Substitutions in an antibody Fv designed against an Omegavirus DNA binding protein

The target was a DNA binding protein from Omegavirus, or possibly one domain of it: MPGIEPVPGTQSKLESKGTGTMDITALISTASEGLAWLEENADTAELDALRTRRGEARAAAHRAFVHANDDEDFNRAYDLLIAIDRY

The starting binder was an antibody Fv: VH: EVQLVQSGAEVKKPGESLKISCKGSGYTFSEDLLGWVRQMPGKGLEWMGDIILLVSATTYSEKFKVQVTISADKSISTAYLQWSSLKASDTAMYYCARIGRDSGRGSSRVFDYWGQGTLVTVSS VL: DIVMTQTPLSLSVTPGQPASISCRSSQSENKNGGKIYVHWYLQKPGQSPQLLIYKTSNRYSGVPDRFSGSGSGTDFTLKISRVEAEDVGVYYCSQSQFHPYTFGQGTKVEIK

Folding the sequences together gives this model.
């Protein structure tokens, strides 16, 4: 319950080289949070902020899609990508 | 009837650029992924990368990611494979192929329809 | 990268006889509750590859029932119950469980 947790993402060095594990759940969470932000803020946010947040959310969703290991995560990540791309 | 029609054979010199195309018809082109597969003369099949057409999100094989660009123009149902500087070792047949997305379609994550191929020959 | 290894690399079959092609992956393709994303393609002489079997054992639309697929873990098999002249060509297994997607080296099937 730390007040700040690093969001595992496309830019962060979350995983040690020895394990090689991609955290699909964290990527989906990052994309979902980004989508929620876009849903609330797209009409009012500055253009640069909108581009940055959309880009980060999209990258997380795409990476989750690429590394998904079952149909549920695959389809969840795809649906997030489509939703984020509308913004 | 599903079709993937590729642009015609190319004869090029090393260092030249090239963009080949793959046009889909007979299905909703943008609903699926489209992949590119290389076959060197007398050799097997290699996945080069693919594109999620609805959002233009590309995934590349590490072997190819600095060598080619995958793109699409959804308004004309066309995907592209592009080199900025061809090498003799790029001589090969290049196929586009549809990759099914939805697990409910039974063909998810497989190449279920293939174009006729584009032969690219690069020689001095 | 997952290496898909086919055996044999070449097969000469008397018409009407069965044929069997093996494909071994360098990592297990099983997942808890998931599908096994190993597929089979045929490339007839002078033609593009065509999908035969997807997700280990499902025949693609229009594929004759003499083709069947099976396997689990690291070992997968394509069987042709009675080989016909139209079945000649190069057979490839592939996996799409993990990126990069990879193909076996191919098995050339000929008629004696």
């Amino acid at each position: 319950m730390p007040g700040i947790e690093p969001v595992p993402g496309t830019q962060s060095k979350l995983e040690s080289k020895g394990t090689g594990t991609m955290d699909i759940t964290a990527l989906i969470s990052t994309a979902s949070e980004g989508l929620a932000w876009l849903e609330e803020n797209a009409d009012t946010a500055e253009l640069d902020a909108l581009r940055t947040r959309r880009g980060e959310a999209r990258a997380a969703a795409h990476r989750a899609f690429v590394h998904a290991n079952d149909d549920e995560d695959f389809n969840r990540a795809y649906d997030l990508l489509i939703a984020i791309d509308r913004y | 009837e599903v079709q993937l029609v590729q642009s015609g054979a190319e004869v090029k010199k090393p260092g030249e650029s090239l963009k080949i195309s793959c046009k889909g018809s007979g299905y909703t082109f943008s609903e699926d992924l489209l992949g590119w597969v290389r076959q060197m003369p007398g050799k097997g099949l290699e996945w080069m990368g693919d594109i999620i057409l609805l959002v233009s999100a590309t995934t590349y094989s590490e072997k190819f990611k600095v060598q080619v660009t995958i793109s699409a123009d959804k308004s004309i149902s066309t995907a592209y494979l592009q080199w900025s500087s061809l090498k003799a070792s790029d001589t090969a047949m290049y196929y586009c192929a549809r990759i099914g997305r939805d697990s409910g379609r039974g063909s998810s994550r497989v190449f279920d329809y293939w174009g006729q191929g584009t032969l690219v020959t690069v020689s001095s | 990268d997952i290496v898909m290894t086919q055996t044999p690399l070449s097969l000469s079959v008397t018409p009407g006889q069965p044929a069997s092609i093996s494909c071994r992956s360098s990592q297990s393709e099983n997942k808890n509750g998931g599908k096994i994303y190993v597929h089979w393609y045929l490339q007839k002489p002078g033609q593009s590859p065509q999908l035969l079997i997807y997700k280990t054992s499902n025949r693609y639309s229009g594929v004759p029932d003499r083709f069947s697929g099976s396997g689990s873990g690291t070992d997968f098999t394509l069987k042709i119950s009675r080989v016909e002249a139209e079945d000649v060509g190069v057979y490839y297994c592939s996996q799409s469980q993990f990126h990069p997607y990879t193909f076996g080296q191919g098995t050339k099937v000929e008629i004696k």

Numbering is sequential along each chain and follows no antibody scheme. Binder residues are marked heavy or light, and unmarked residues belong to the target. All structures and changes in binding came from prediction, with nothing measured.

The site was largely helical, with hydrophobic side chains (F65, V66, F74, Y78, L81, I82) beside a polar stretch at N69, D70 and D71. The heavy chain initially covered the hydrophobic surface, while the light chain reached V66 and D71. Each design was built on and compared with the best so far, called the template.

Design 1 carried heavy V55M+S56Y+T58N+R109V. Heavy V55 had rested against I82 and D85, with a backbone hydrogen bond to R58, and heavy R109 had touched F74 and hydrogen-bonded to the A68 backbone. Heavy S56 and heavy T58 had only grazed R58 and H62. The design was predicted to bind far more weakly. No reliable complex emerged, so no single substitution could be blamed.

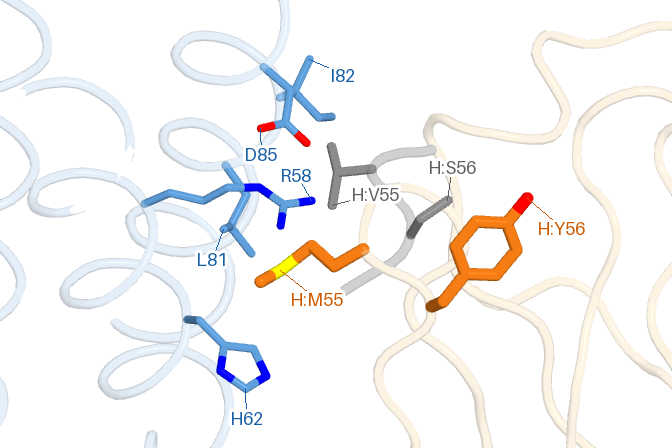
Heavy V55M+S56Y near R58, H62, I82 and D85, with old side chains gray, new ones orange and target residues blue. These views use one predicted model apiece and draw its polar contacts as dashes; the text goes by what most predictions agree on, which may be fewer bonds.

Design 2, heavy A57H+R101I with light Y37N, replaced residues that had touched H62 and Y78 and hydrogen-bonded to D71, respectively. It came out far behind in the prediction. Its placement was uncertain, leaving no contacts to explain why.

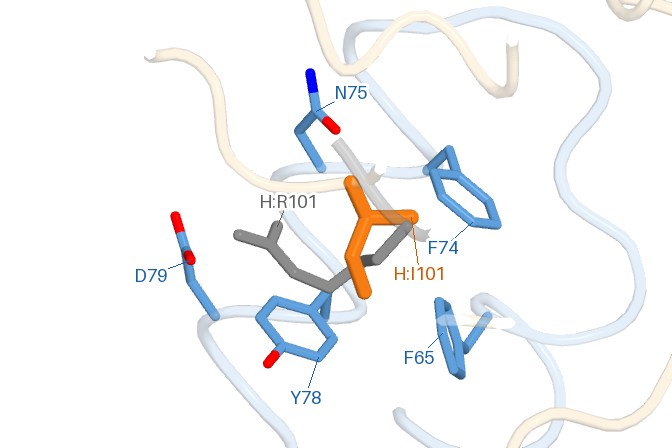
Heavy R101I near F74, N75, Y78 and D79.

Design 3 introduced light K31D where the lysine had just brushed N69. The modelled interface improved, and this became the template. The aspartate made no lasting contact, although heavy V55 now also reached L81. A direct interaction therefore did not explain the gain.

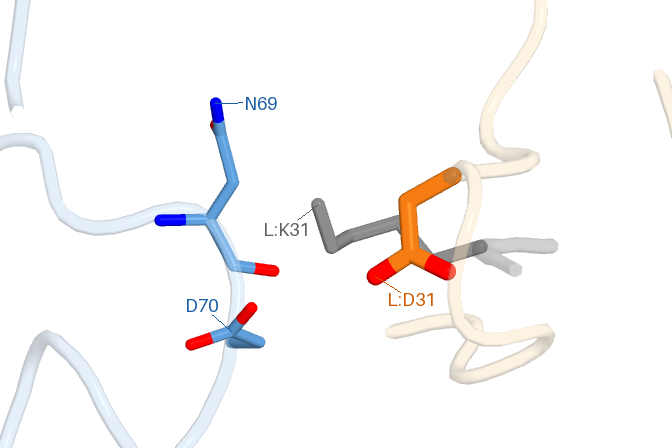
Light K31D beside N69 and D70.

Design 4 combined heavy V55Y with light Y37L+K55Q. The valine had sat against L81, I82 and D85, while light Y37 and light K55 had held D71 by a hydrogen bond and a salt bridge. The set was expected to hurt greatly, and gave no dependable binding geometry. Crowding by the new tyrosine and loss of partners for D71 were both plausible causes.

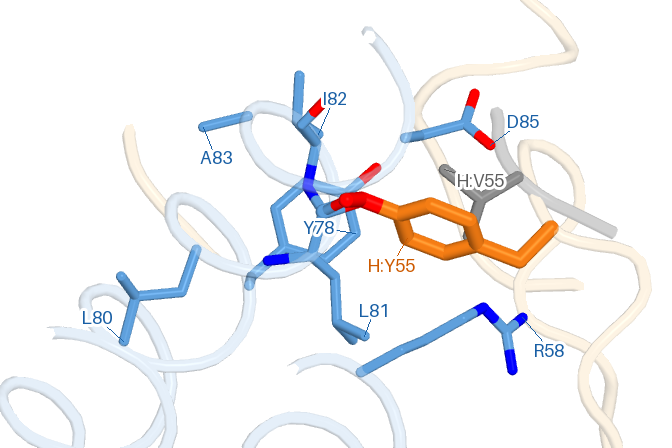
Heavy V55Y among R58, L81, I82 and D85.

Design 5 changed the same valine alone, as heavy V55T. This was predicted to impair binding severely. Threonine kept the contacts with R58, I82 and D85 but lost L81, and heavy A57 left H62, although heavy T58 gained a hydrogen bond there. Threonine is shaped like valine with a hydroxyl replacing one methyl, so the position probably needed a fully nonpolar side chain.

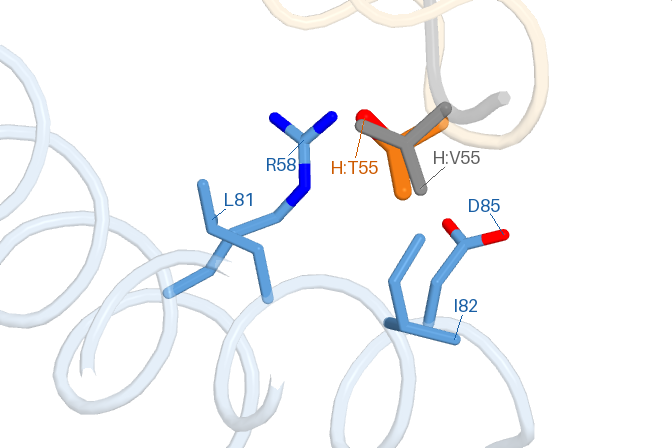
Heavy V55T with R58, L81, I82 and D85.

Design 6, heavy S107L, replaced a serine that had no stable contact. Predicted binding was essentially unchanged, and the template was retained. The leucine likewise found no partner.

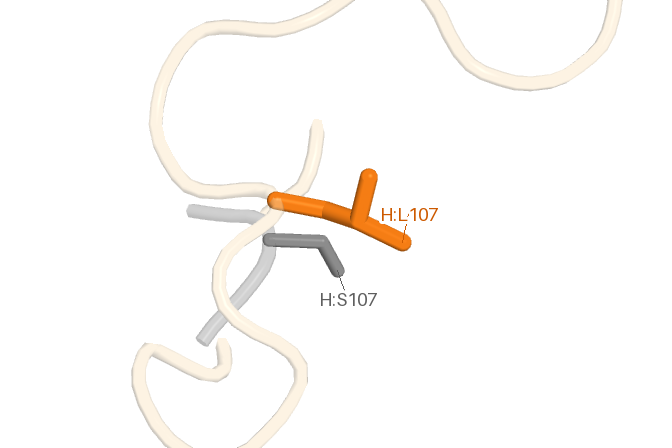
Heavy S107L, with no target residue close enough to draw.

Design 7 joined heavy I52L+L54V+A57S to light H99Y. Heavy I52 had touched F65 and Y78, heavy L54 had met I82, heavy A57 had met H62, and light H99 had hydrogen-bonded to the V66 backbone. The modelled interface deteriorated sharply. Without a trustworthy pose, the cause remained unresolved.

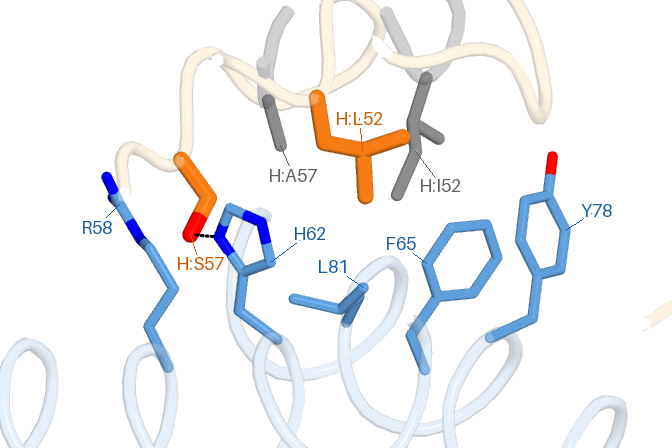
Heavy I52L+A57S near H62, F65 and Y78.

Design 8 comprised heavy S107L and light E29L+Q97I+H99Y. The first two positions had lacked steady contacts, whereas light Q97 and light H99 had hydrogen-bonded to the backbones of N69 and V66. It came out ahead in the prediction and became the template. Both bonds disappeared, but light I97 lay against N69, light Y99 stayed against V66, and light D31 reached D70. Neither leucine engaged the target. Better packing may have outweighed the lost bonds, though no single substitution could be credited.

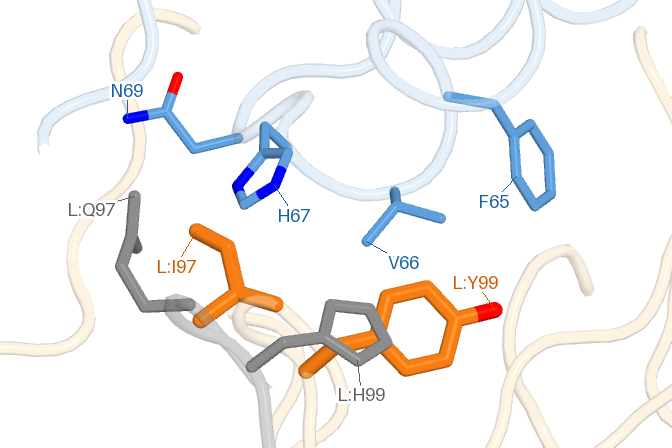
Light Q97I+H99Y near F65, V66 and N69.

Design 9 carried heavy E31D+R105G+G106R. The glutamate had skimmed Y78, and the other two residues had made no persistent contact. The design was predicted to bind more tightly and was adopted as the template. In a shifted pose, heavy R106 touched N75 and formed a salt bridge with D79, heavy L107 settled onto F65 and F74, and heavy R101 moved its hydrogen bond from N75 to Y78. Heavy L33 left F65 and heavy I52 left Y78. Moving the arginine one place along the loop probably brought it within reach of D79, though this was not tested separately.

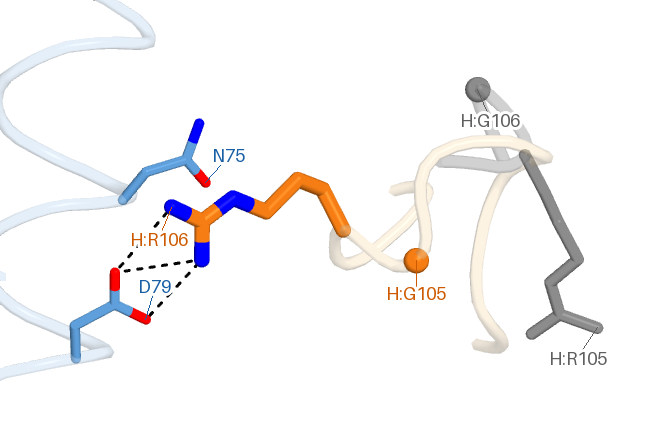
Heavy R105G+G106R near N75 and D79, with the old binder laid onto the new pose.

Design 10 was heavy L53P+V55T+R109K. The leucine had no regular partner, the valine still met L81, and the arginine by now formed a salt bridge with D71 while lying against F74. The combination was predicted to impair binding greatly. The binder shifted, threonine missed L81, lysine kept only F74, and heavy R106 lost its bridge to D79. Poorer packing and charge pairing probably both contributed.

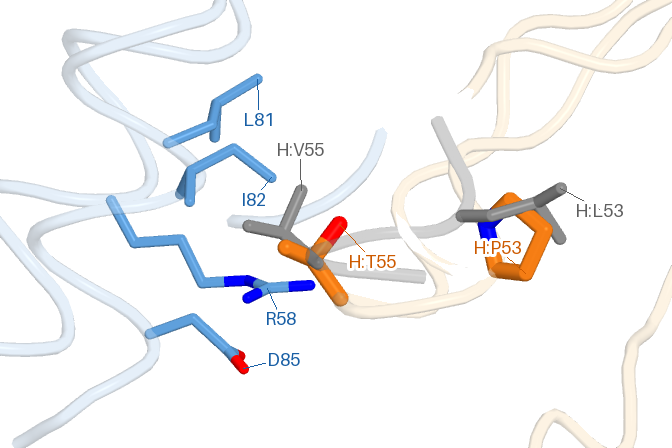
Heavy L53P+V55T near R58, L81, I82 and D85, with the old binder laid onto the new pose.

Design 11 paired heavy L34I+V55T with light N32S+K35E. Besides the valine's contact with L81, light N32 had touched D70 and light K35 had formed a salt bridge with D71; heavy L34 had been uninvolved. It came out far behind in the prediction. The pose moved, threonine lost L81, serine lost D70, and glutamate scarcely reached D71. Repulsion between these two acids may have added to the threonine's cost.

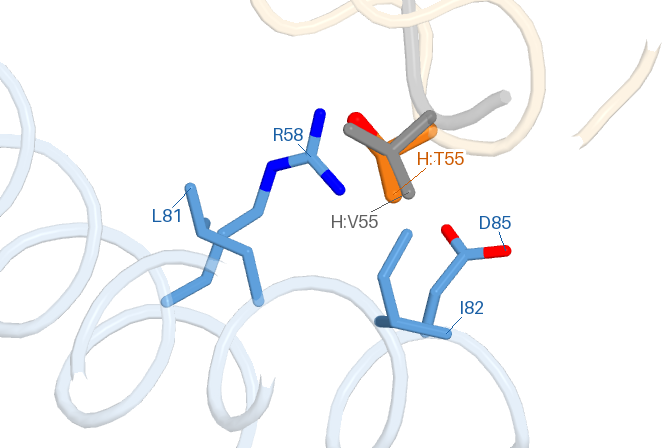
Heavy V55T beside R58, L81, I82 and D85.

Design 12 contained heavy L54I+V55K and light S28W+Y37K. The two heavy residues had shared I82, light Y37 had hydrogen-bonded to D71, and light S28 had no stable contact. Much weaker binding was predicted. Heavy I54 kept I82 and light K37 formed a salt bridge with D71, but the pose shifted and heavy K55 lost R58 and I82. A long, charged side chain probably fitted the valine's hydrophobic site poorly.

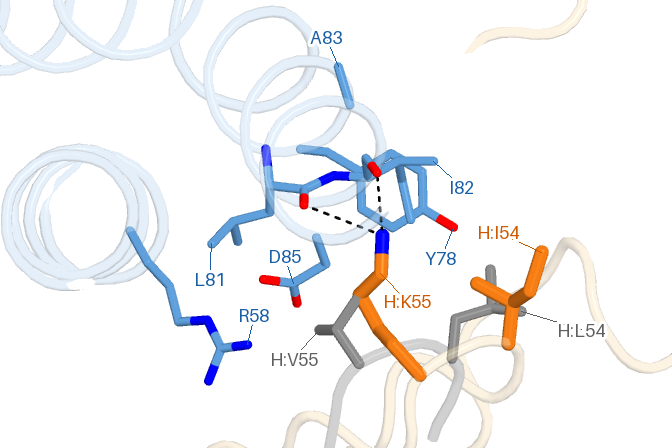
Heavy L54I+V55K near R58, L81, I82 and D85.

Design 13 isolated heavy R109K, at the arginine spanning D71 and F74. The substitution was expected to hurt badly. Lysine retained F74 but not the salt bridge, and heavy L107 left F65 as the binder moved. Positive charge alone seemed insufficient, perhaps because arginine reaches farther and offers more hydrogen bond donors.

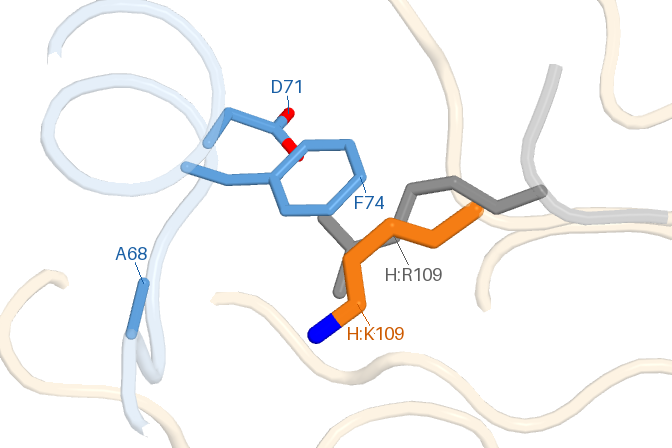
Heavy R109K with A68, D71 and F74.

Design 14 carried heavy V55T+R109K, again replacing partners of L81 and D71, and light V38L, at a position without steady contact. The modelled interface deteriorated. In an altered pose, threonine lost R58 and L81, and lysine lost D71. The contacts did not explain why the penalty was milder than for either heavy substitution alone.

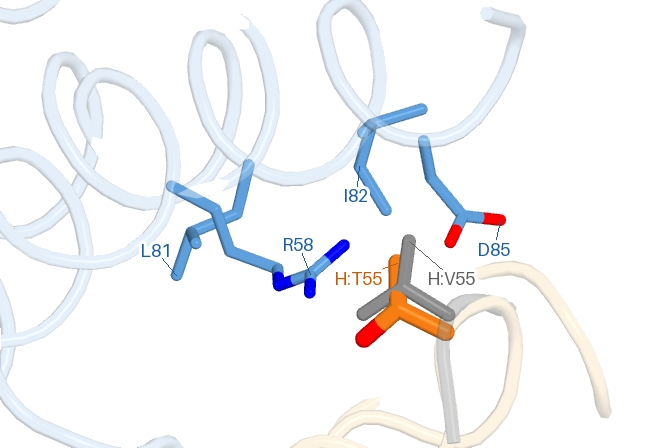
Heavy V55T near R58, L81, I82 and D85.

Design 15 combined heavy A57Q+R109M with light Y37F. The alanine had touched H62, and both the arginine and the tyrosine had bonded to D71. The design was predicted to bind far more weakly and could not be placed reliably. Neither methionine nor phenylalanine can supply those polar bonds, which was a possible cause.

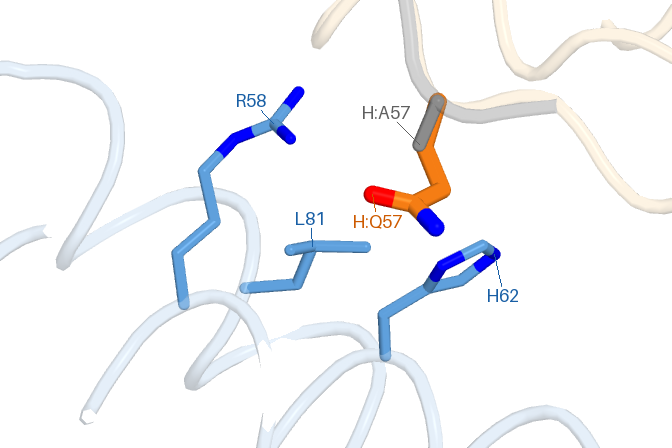
Heavy A57Q near R58, H62 and L81, with the variant laid onto the template's pose.

Design 9 was the best overall and came out far ahead of the starting Fv in the prediction, with a confidently modelled interface. It carried heavy E31D+R105G+G106R+S107L and light E29L+K31D+Q97I+H99Y: VH: EVQLVQSGAEVKKPGESLKISCKGSGYTFSDDLLGWVRQMPGKGLEWMGDIILLVSATTYSEKFKVQVTISADKSISTAYLQWSSLKASDTAMYYCARIGRDSGGRLSRVFDYWGQGTLVTVSS VL: DIVMTQTPLSLSVTPGQPASISCRSSQSLNDNGGKIYVHWYLQKPGQSPQLLIYKTSNRYSGVPDRFSGSGSGTDFTLKISRVEAEDVGVYYCSQSIFYPYTFGQGTKVEIK

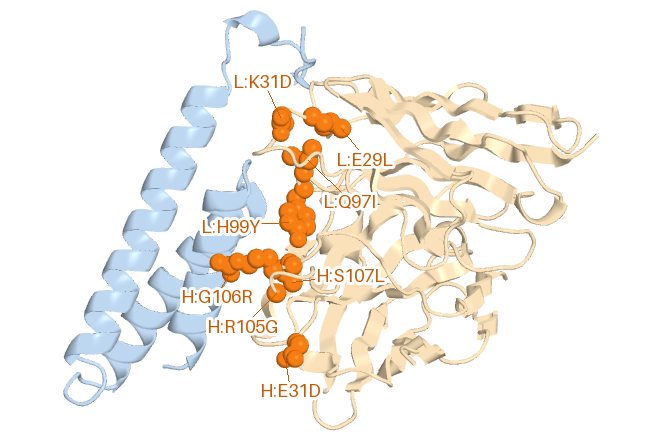
The final complex, with the target pale blue, the binder pale orange and side chains that differ from the start as orange spheres.

The predictions favored close nonpolar packing on the helices and polar partners for D71 and D79. Single substitutions gave the clearest support to a compact, nonpolar valine at heavy 55, against L81 and I82, and an arginine at heavy 109, between D71 and F74. Combined substitutions supported an arginine at heavy 106 for D79, a leucine at heavy 107 for F65, F74 and Y78 once the loop could reach them, and an aromatic residue at light 99 for F65 and V66. The best model also kept nonpolar residues at heavy 52, 54 and 57, a hydrogen bond from heavy T59 to H62, and light K35 and light Y37 on D71. The predictions disfavored polar or bulky residues at heavy 55, even the conservative lysine at heavy 109, and combinations that stripped D71 of its partners.